Designing an antibody against a Clostridium DUF3888 protein

How does a protein grip a surface where acids sit beside aromatic rings? Carboxylates give up their water reluctantly and need polar partners in exchange, while rings are suited to close nonpolar cover. That is the problem posed by this site on a DUF3888 domain-containing protein from Clostridium.

Our target: MMLLRPTIQQGVDDYYKRYFTETPGVGSGPVEILDIRKDSNGGYDITVNVLPYYGPHNSVGKDQMLLYVTENSTEIKSFQHLESYEIYGSYQDYIIQWPPS

Our starting antibody Fv: VH: EVQLVESGGSVVQPGRALRLSCAASGITISDYDMYWVRQAPGKGLEWLGVIFRNDDLTYYADSVKGRFTISRDNSKNTLYLQMNSLRIEDTAVYYCAKRKVRRPGQPTFNDVWGQGTTVTVSS VL: QSVLTQPRSVSGSPGQSVTISCTGTSSDVGYSKRFSWYQQHPGKAPKFMIYDVSPSSSGVPDRFSGSKSGNTASLIISGLQAEDEADYYCSSYTSDDELVFGGGTQLTVL

Co-folded model of the target and the binder:
Amino acid sequence: MMLLRPTIQQGVDDYYKRYFTETPGVGSGPVEILDIRKDSNGGYDITVNVLPYYGPHNSVGKDQMLLYVTENSTEIKSFQHLESYEIYGSYQDYIIQWPPS
Amino acid sequence: EVQLVESGGSVVQPGRALRLSCAASGITISDYDMYWVRQAPGKGLEWLGVIFRNDDLTYYADSVKGRFTISRDNSKNTLYLQMNSLRIEDTAVYYCAKRKVRRPGQPTFNDVWGQGTTVTVSS
Amino acid sequence: QSVLTQPRSVSGSPGQSVTISCTGTSSDVGYSKRFSWYQQHPGKAPKFMIYDVSPSSSGVPDRFSGSKSGNTASLIISGLQAEDEADYYCSSYTSDDELVFGGGTQLTVL
Repeated sequence: MMLLRPTIQQGVDDYYKRYFTETPGVGSGPVEILDIRKDSNGGYDITVNVLPYYGPHNSVGKDQMLLYVTENSTEIKSFQHLESYEIYGSYQDYIIQWPPS
Repeated sequence: EVQLVESGGSVVQPGRALRLSCAASGITISDYDMYWVRQAPGKGLEWLGVIFRNDDLTYYADSVKGRFTISRDNSKNTLYLQMNSLRIEDTAVYYCAKRKVRRPGQPTFNDVWGQGTTVTVSS
Repeated sequence: QSVLTQPRSVSGSPGQSVTISCTGTSSDVGYSKRFSWYQQHPGKAPKFMIYDVSPSSSGVPDRFSGSKSGNTASLIISGLQAEDEADYYCSSYTSDDELVFGGGTQLTVL
């Protein structure tokens, strides 16, 4: 799980940078593993849900990623934005535009 | 269809306690931040507090802090408002509401409010 | 007293446009914050109408729109109809993540 978090954060940053002036974090927050499958090449396809957030409690979205993991690398094969959540307080200042549904 | 249904409102004496329920259907309540809002007779809307989906952290309005507690029971898909040390000024219609979200197929953000349950605090 | 200030009442005739204002009265709300608008008919729960300045959720007529200038949000109702007679509330979040409502504006259609 710790090994995946930098790649997951990169996917979140790449998606949200056009929508928010500061991209939300995944940090030590929850990552839900939905599926793990080994491919014929010895790598793993891992499907995860993640809840990027600001501060201690303002989740901004729910996002699903397909990761390809080998001994030496982790990469994002796909990214899907599933939900946007209302943003609270001063974090509203980060919004350029909402992600499309 | 997403519905929120409040219940448990009644007539109680000052100083007593009362617990309100907010039963949800069409959503899993633990997936969302949830609010309580009240409206005294002839008055405007007053936010009372929130329970966040992350860590079930709660925030309260100053008017009820220390007296009211928000909780949820995920096995019953139900939100609660425990009201202690009730005062006459707590007389109101109480609503539960879900944080606004935008999902695939929706043109904008949407929220859901219950129909309200009435609490009357009188001697 | 609310940190979001609305006029107590406004009125208009059928077919006219009316504007309901909502002004943040502290640095915690207003200028940089997004506003929402709710409609409430007597005996009913509030109905969500406008998020920020965008047109509304599904089922809200196009004649309802929002705007914002500085720490003041406005709900604009064009082509006023009898069923628009209701109470209208703005809301916003404080920097402490508390949801606040304006005091409400009673719209009368004459």

All the structures and binding effects we discuss are computed, and none is measured. HC and LC mark the binder's heavy and light chains, each numbered sequentially, and unmarked residues belong to the target. Each variant is built on the running best and compared with it.

1. HC Phe52Trp/Lys100Pro binding outlook: likely negative, by prediction. In the starting design, HC Phe52 rests against His57 and Tyr88, while HC Lys100 holds Glu86 by a salt bridge and a backbone hydrogen bond. The variant cannot be placed reliably. Proline has neither a charge nor an amide hydrogen, which may matter, but the bulkier tryptophan could also be responsible.

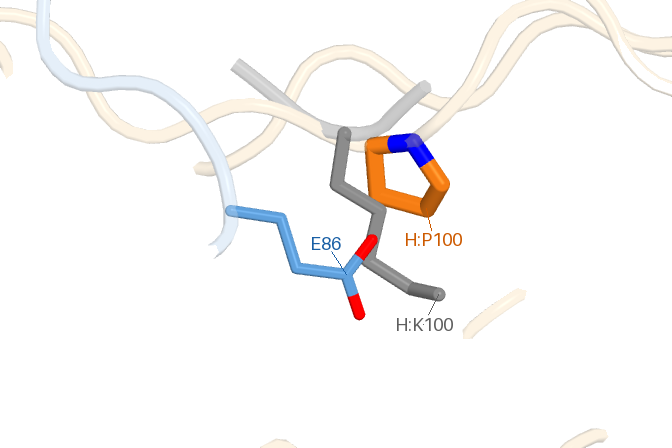
HC Lys100Pro near Glu86, overlaid on the earlier pose, with the old side chain gray, the new one orange and target residues blue. These views use one predicted model apiece and draw its polar contacts as dashes; some don't hold up in repeat predictions, and the text doesn't count them.

2. The outcome of HC Tyr32Thr/Asp33Tyr is a predicted loss of binding. The original pair in the first heavy-chain loop hydrogen-bond to Glu83 and Tyr88, respectively. Threonine may be too short to reach, and tyrosine too large for the aspartate's place, though the modelled complex is too uncertain to say.

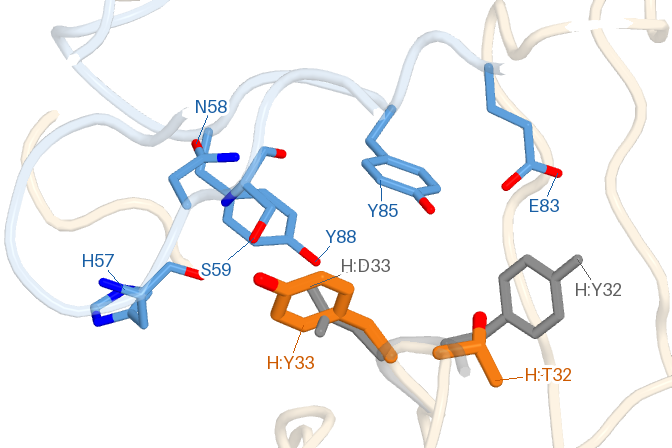
HC Tyr32Thr/Asp33Tyr overlaid on the earlier pose, near His57, Glu83, Tyr85 and Tyr88.

3. As for LC Tyr51Arg, the binder ends up binding worse in the prediction. This framework tyrosine lies against Glu86 and Trp98, and with arginine no dependable arrangement emerges. A positive charge beside a glutamate sounds attractive, but the ring's shape seems to count for more.

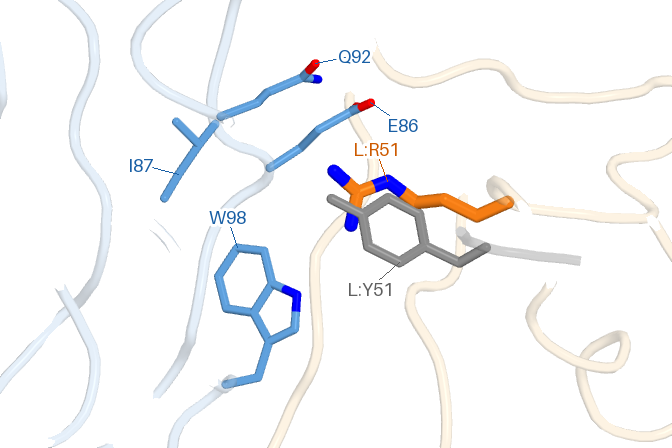
LC Tyr51Arg with Glu86, Ile87, Gln92 and Trp98.

4. LC Asp97Met binding outlook: likely positive, as computed. In the third light-chain loop, aspartate touches Tyr88, whereas methionine reaches both Tyr88 and His57. A flexible, nonpolar side chain plausibly covers these rings without the cost of burying a charge. Although HC Phe52 loses its contact with Tyr88, this becomes the running best.

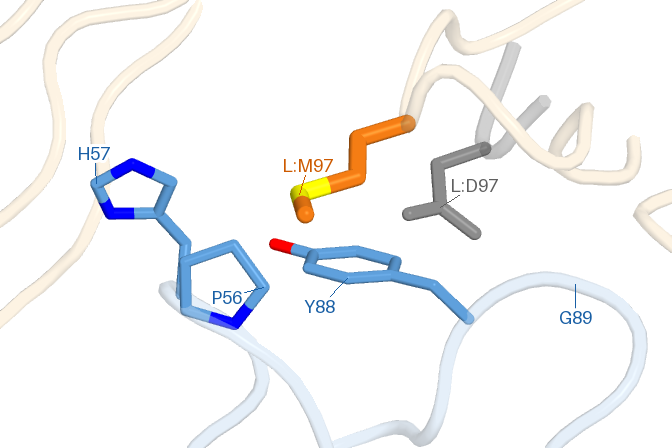
LC Asp97Met with Pro56, His57, Tyr88 and Gly89.

5. The outcome of HC Tyr32Lys with LC Val29Gln is a large predicted loss of binding. HC Tyr32 hydrogen-bonds to Glu83, while LC Val29 has no persistent contact but might support its loop. The variant's placement is uncertain, and we cannot divide the blame. Still, both variants that remove this tyrosine have fared worse.

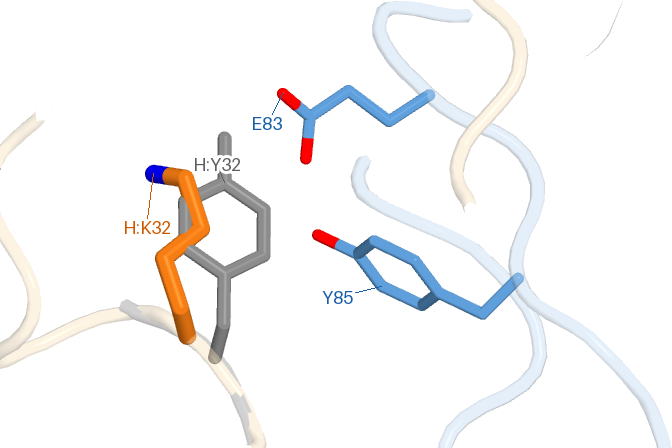
HC Tyr32Lys with Glu83 and Tyr85.

6. As for HC Lys100Arg with LC Met97Asp, the binder ends up with far worse predicted binding. HC Lys100 forms a salt bridge with Glu86, and LC Met97 covers His57 and Tyr88; the variant yields no trustworthy structure. Arginine keeps the charge, so suspicion falls on undoing the helpful methionine, though the edits are not separated here.

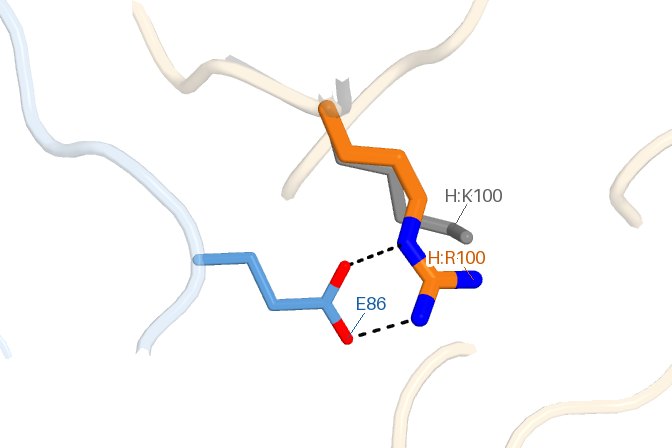
HC Lys100Arg beside Glu86.

7. HC Tyr35Gly binding outlook: strongly negative, by prediction. In the running best, this tyrosine hydrogen-bonds to Tyr88. Glycine removes the whole side chain, and the complex is no longer well defined. Beyond the lost bond, a cavity and a looser backbone probably contribute.

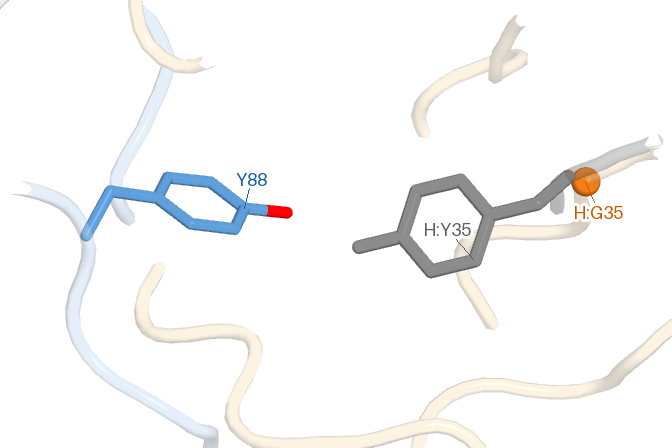
HC Tyr35Gly near Tyr88, overlaid on the earlier pose.

8. The outcome of HC Arg102Trp is a predicted gain in binding. In the third heavy-chain loop, arginine contributes only a backbone hydrogen bond to Ser84. Tryptophan keeps that bond and adds packing against Trp98, so the gain likely comes from putting an idle side chain to work. We carry it forward, despite losing the bond between HC Tyr32 and Glu83.

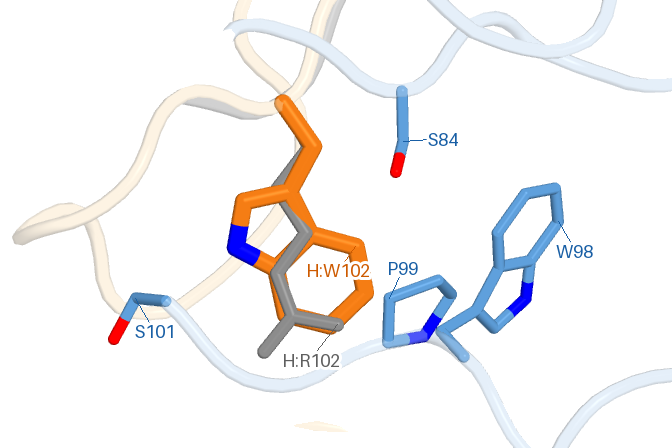
HC Arg102Trp with Ser84, Trp98, Pro99 and Ser101.

9. As for HC Phe52Tyr/Lys100Arg, the binder ends up binding better in the model, and both edits stay. HC Arg100 preserves the salt bridge to Glu86, but HC Tyr52 only grazes Tyr88, where phenylalanine lay against it and His57. These contacts do not explain the gain, though HC Trp102 now also packs against Ser84 and Pro99. Arginine is tolerated here, which strengthens our suspicion of the aspartate in variant 6.

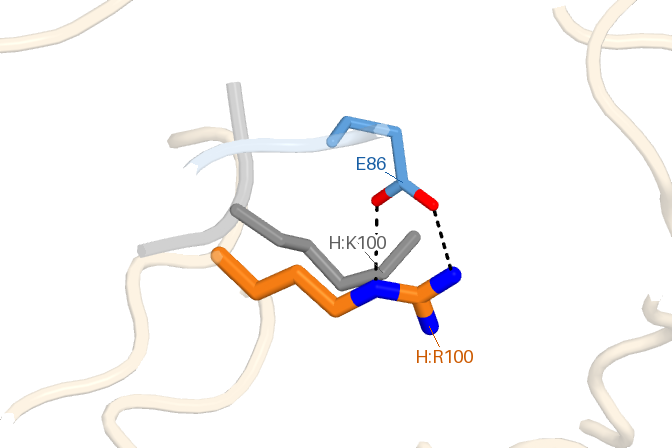
HC Lys100Arg and the target's Glu86.

10. HC Arg53Leu with LC Ser32Lys binding outlook: likely negative, as modelled. Leucine keeps the arginine's contact with Tyr85. Serine only brushes Gln92 and Asp93, and lysine brushes Asp93 without forming a salt bridge. Meanwhile, HC Trp102 loses its packing on Ser84 and Pro99, which may outweigh new hydrogen bonds elsewhere.

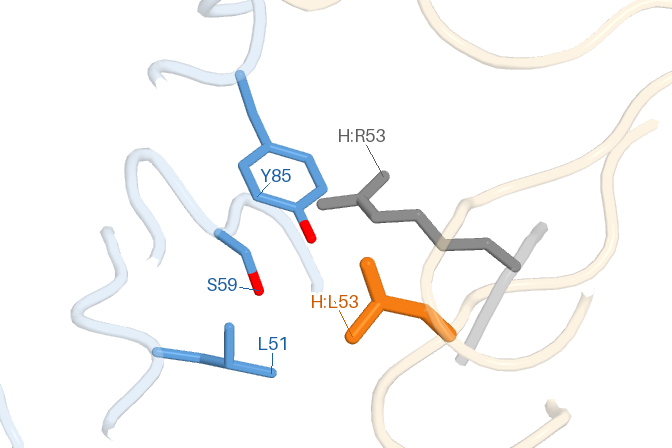
HC Arg53Leu with Leu51, Ser59 and Tyr85.

11. The outcome of HC Arg103Tyr with LC Met97Phe is a computed loss of binding. Tyrosine still touches Glu83 but cannot make the arginine's salt bridge. Phenylalanine finds no lasting contact, where methionine lay against Tyr88. Each edit gives something up, so either could account for the loss.

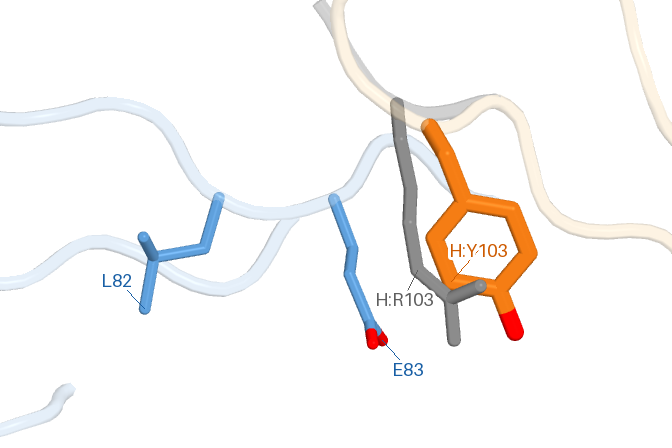
HC Arg103Tyr with Leu82 and Glu83.

12. As for HC Arg100Ala with LC Tyr93Gln, the binder is predicted to end up binding far worse. HC Arg100 pairs with Glu86. LC Tyr93 lies against Glu86 and Tyr88, while its backbone bonds to Gly89 and Gln92. The variant has no reliable placement, perhaps because Glu86 loses a countercharge and a covering ring at once.

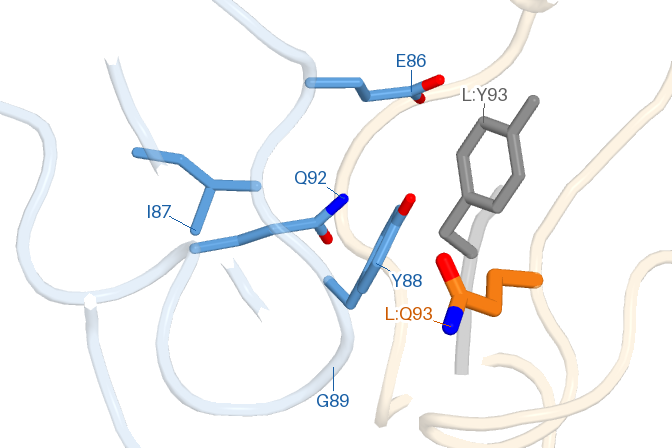
LC Tyr93Gln with Glu86, Ile87, Tyr88, Gly89 and Gln92.

13. LC Asp28Gln/Arg34Tyr binding outlook: strongly negative, as computed. In the first light-chain loop, the aspartate merely skirts Gly89 and Ser90, while the arginine leans on Ile95 and bonds to Gln92 through its backbone. The new complex is poorly determined. Tyrosine could keep a backbone bond in principle, so side-chain fit or loop shape may be at fault.

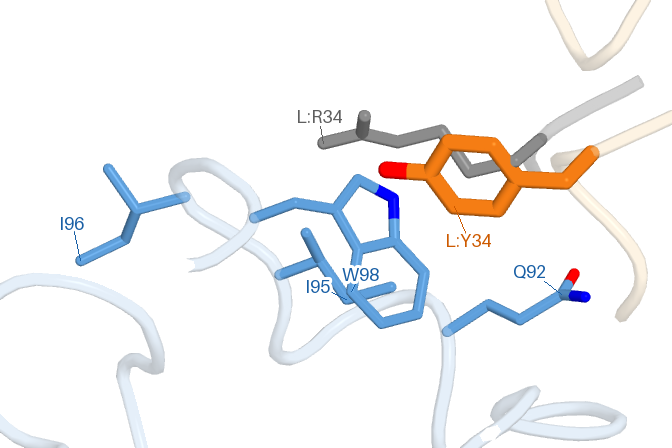
LC Arg34Tyr with Gln92, Ile95, Ile96 and Trp98.

14. The outcome of HC Asn54Arg with LC Lys33Asn is a large predicted drop in binding. HC Asn54 hardly meets Leu51, whereas LC Lys33 packs along Gly89 and Gln92 and forms a salt bridge with Asp93. No convincing arrangement remains. The shorter asparagine may give up too much contact, or the arginine may crowd its surroundings.

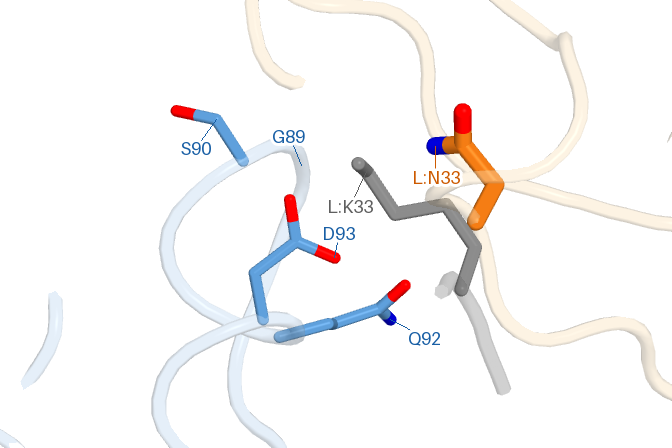
LC Lys33Asn with Gly89, Ser90, Gln92 and Asp93.

15. As for HC Phe109Trp with LC Lys33Tyr, the binder ends up with better predicted binding, and we keep both edits. The phenylalanine no longer has a steady partner, but tryptophan spreads across Ser84, Tyr85, Glu86, Trp98 and Pro99. LC Tyr33 gives up the salt bridge to Asp93, covers Gly89, Ser90 and Gln92, and hydrogen-bonds to the Ser90 backbone. Broader packing plausibly explains the joint gain, and that salt bridge appears dispensable.

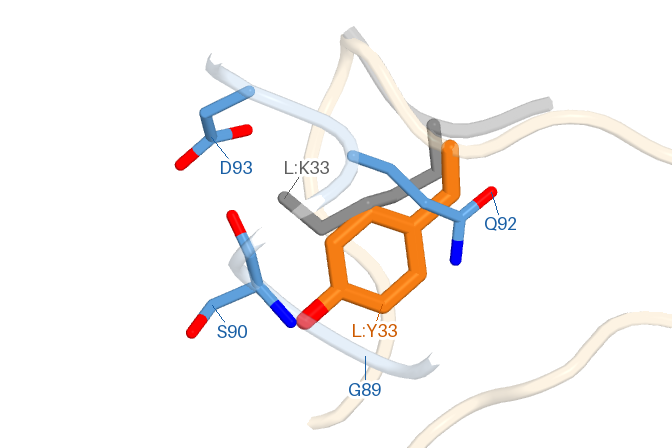
LC Lys33Tyr with Gly89, Ser90, Gln92 and Asp93.

16. HC Asp55Ser/Val101Thr binding outlook: strongly negative, by prediction. The aspartate hydrogen-bonds to His57, and the valine sits against Glu83 and Tyr85. The variant cannot be positioned with any certainty. Serine is shorter and uncharged, while threonine puts a hydroxyl where a methyl was, so even modest changes in chemistry may disrupt this fit.

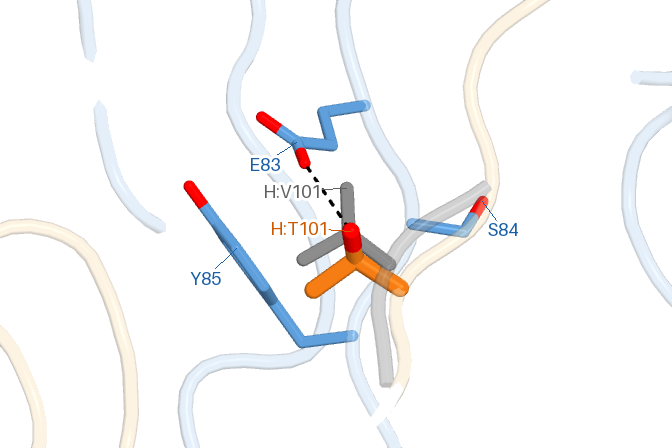
HC Val101Thr with Glu83, Ser84 and Tyr85.

The overall best is variant 15, carrying HC Phe52Tyr/Lys100Arg/Arg102Trp/Phe109Trp and LC Lys33Tyr/Asp97Met. It is predicted to bind far better than the starting design, with a confidently modelled interface.

Its sequence: VH: EVQLVESGGSVVQPGRALRLSCAASGITISDYDMYWVRQAPGKGLEWLGVIYRNDDLTYYADSVKGRFTISRDNSKNTLYLQMNSLRIEDTAVYYCAKRRVWRPGQPTWNDVWGQGTTVTVSS VL: QSVLTQPRSVSGSPGQSVTISCTGTSSDVGYSYRFSWYQQHPGKAPKFMIYDVSPSSSGVPDRFSGSKSGNTASLIISGLQAEDEADYYCSSYTSDMELVFGGGTQLTVL

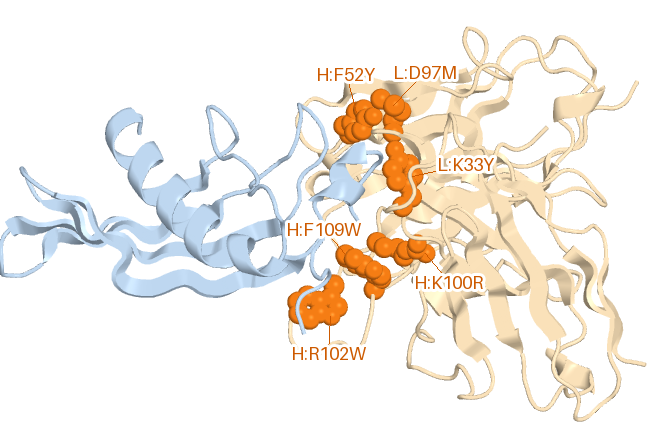
The final complex, with the target pale blue, the binder pale orange and side chains that differ from the start as orange spheres.

So what does this target want? The predictions favor positive side chains at HC 100 and HC 103 to meet Glu86 and Glu83, with backbone bonds from HC 100 and HC 102 to Glu86 and Ser84. They favor tryptophans at HC 102 and HC 109 over the patch formed by Ser84, Trp98 and Pro99. Tyrosines at LC 51 and LC 93 cover Glu86, and another at LC 33 covers Gly89, Ser90 and Gln92. Hydrogen-bonding side chains complete the fit: HC Tyr32 for Glu83, HC Asp33 and HC Tyr35 for Tyr88, and HC Asp55 for His57. At LC 97, methionine is preferred to aspartate, though it has no steady contact in the final model.

The predictions discourage removing the interface tyrosines, stripping the two glutamates of their countercharges, or adding a positive charge merely because an acid is nearby. Since most edits come in pairs, the evidence at single positions is firmest for keeping HC Tyr35 and LC Tyr51 and for introducing HC Trp102 and LC Met97.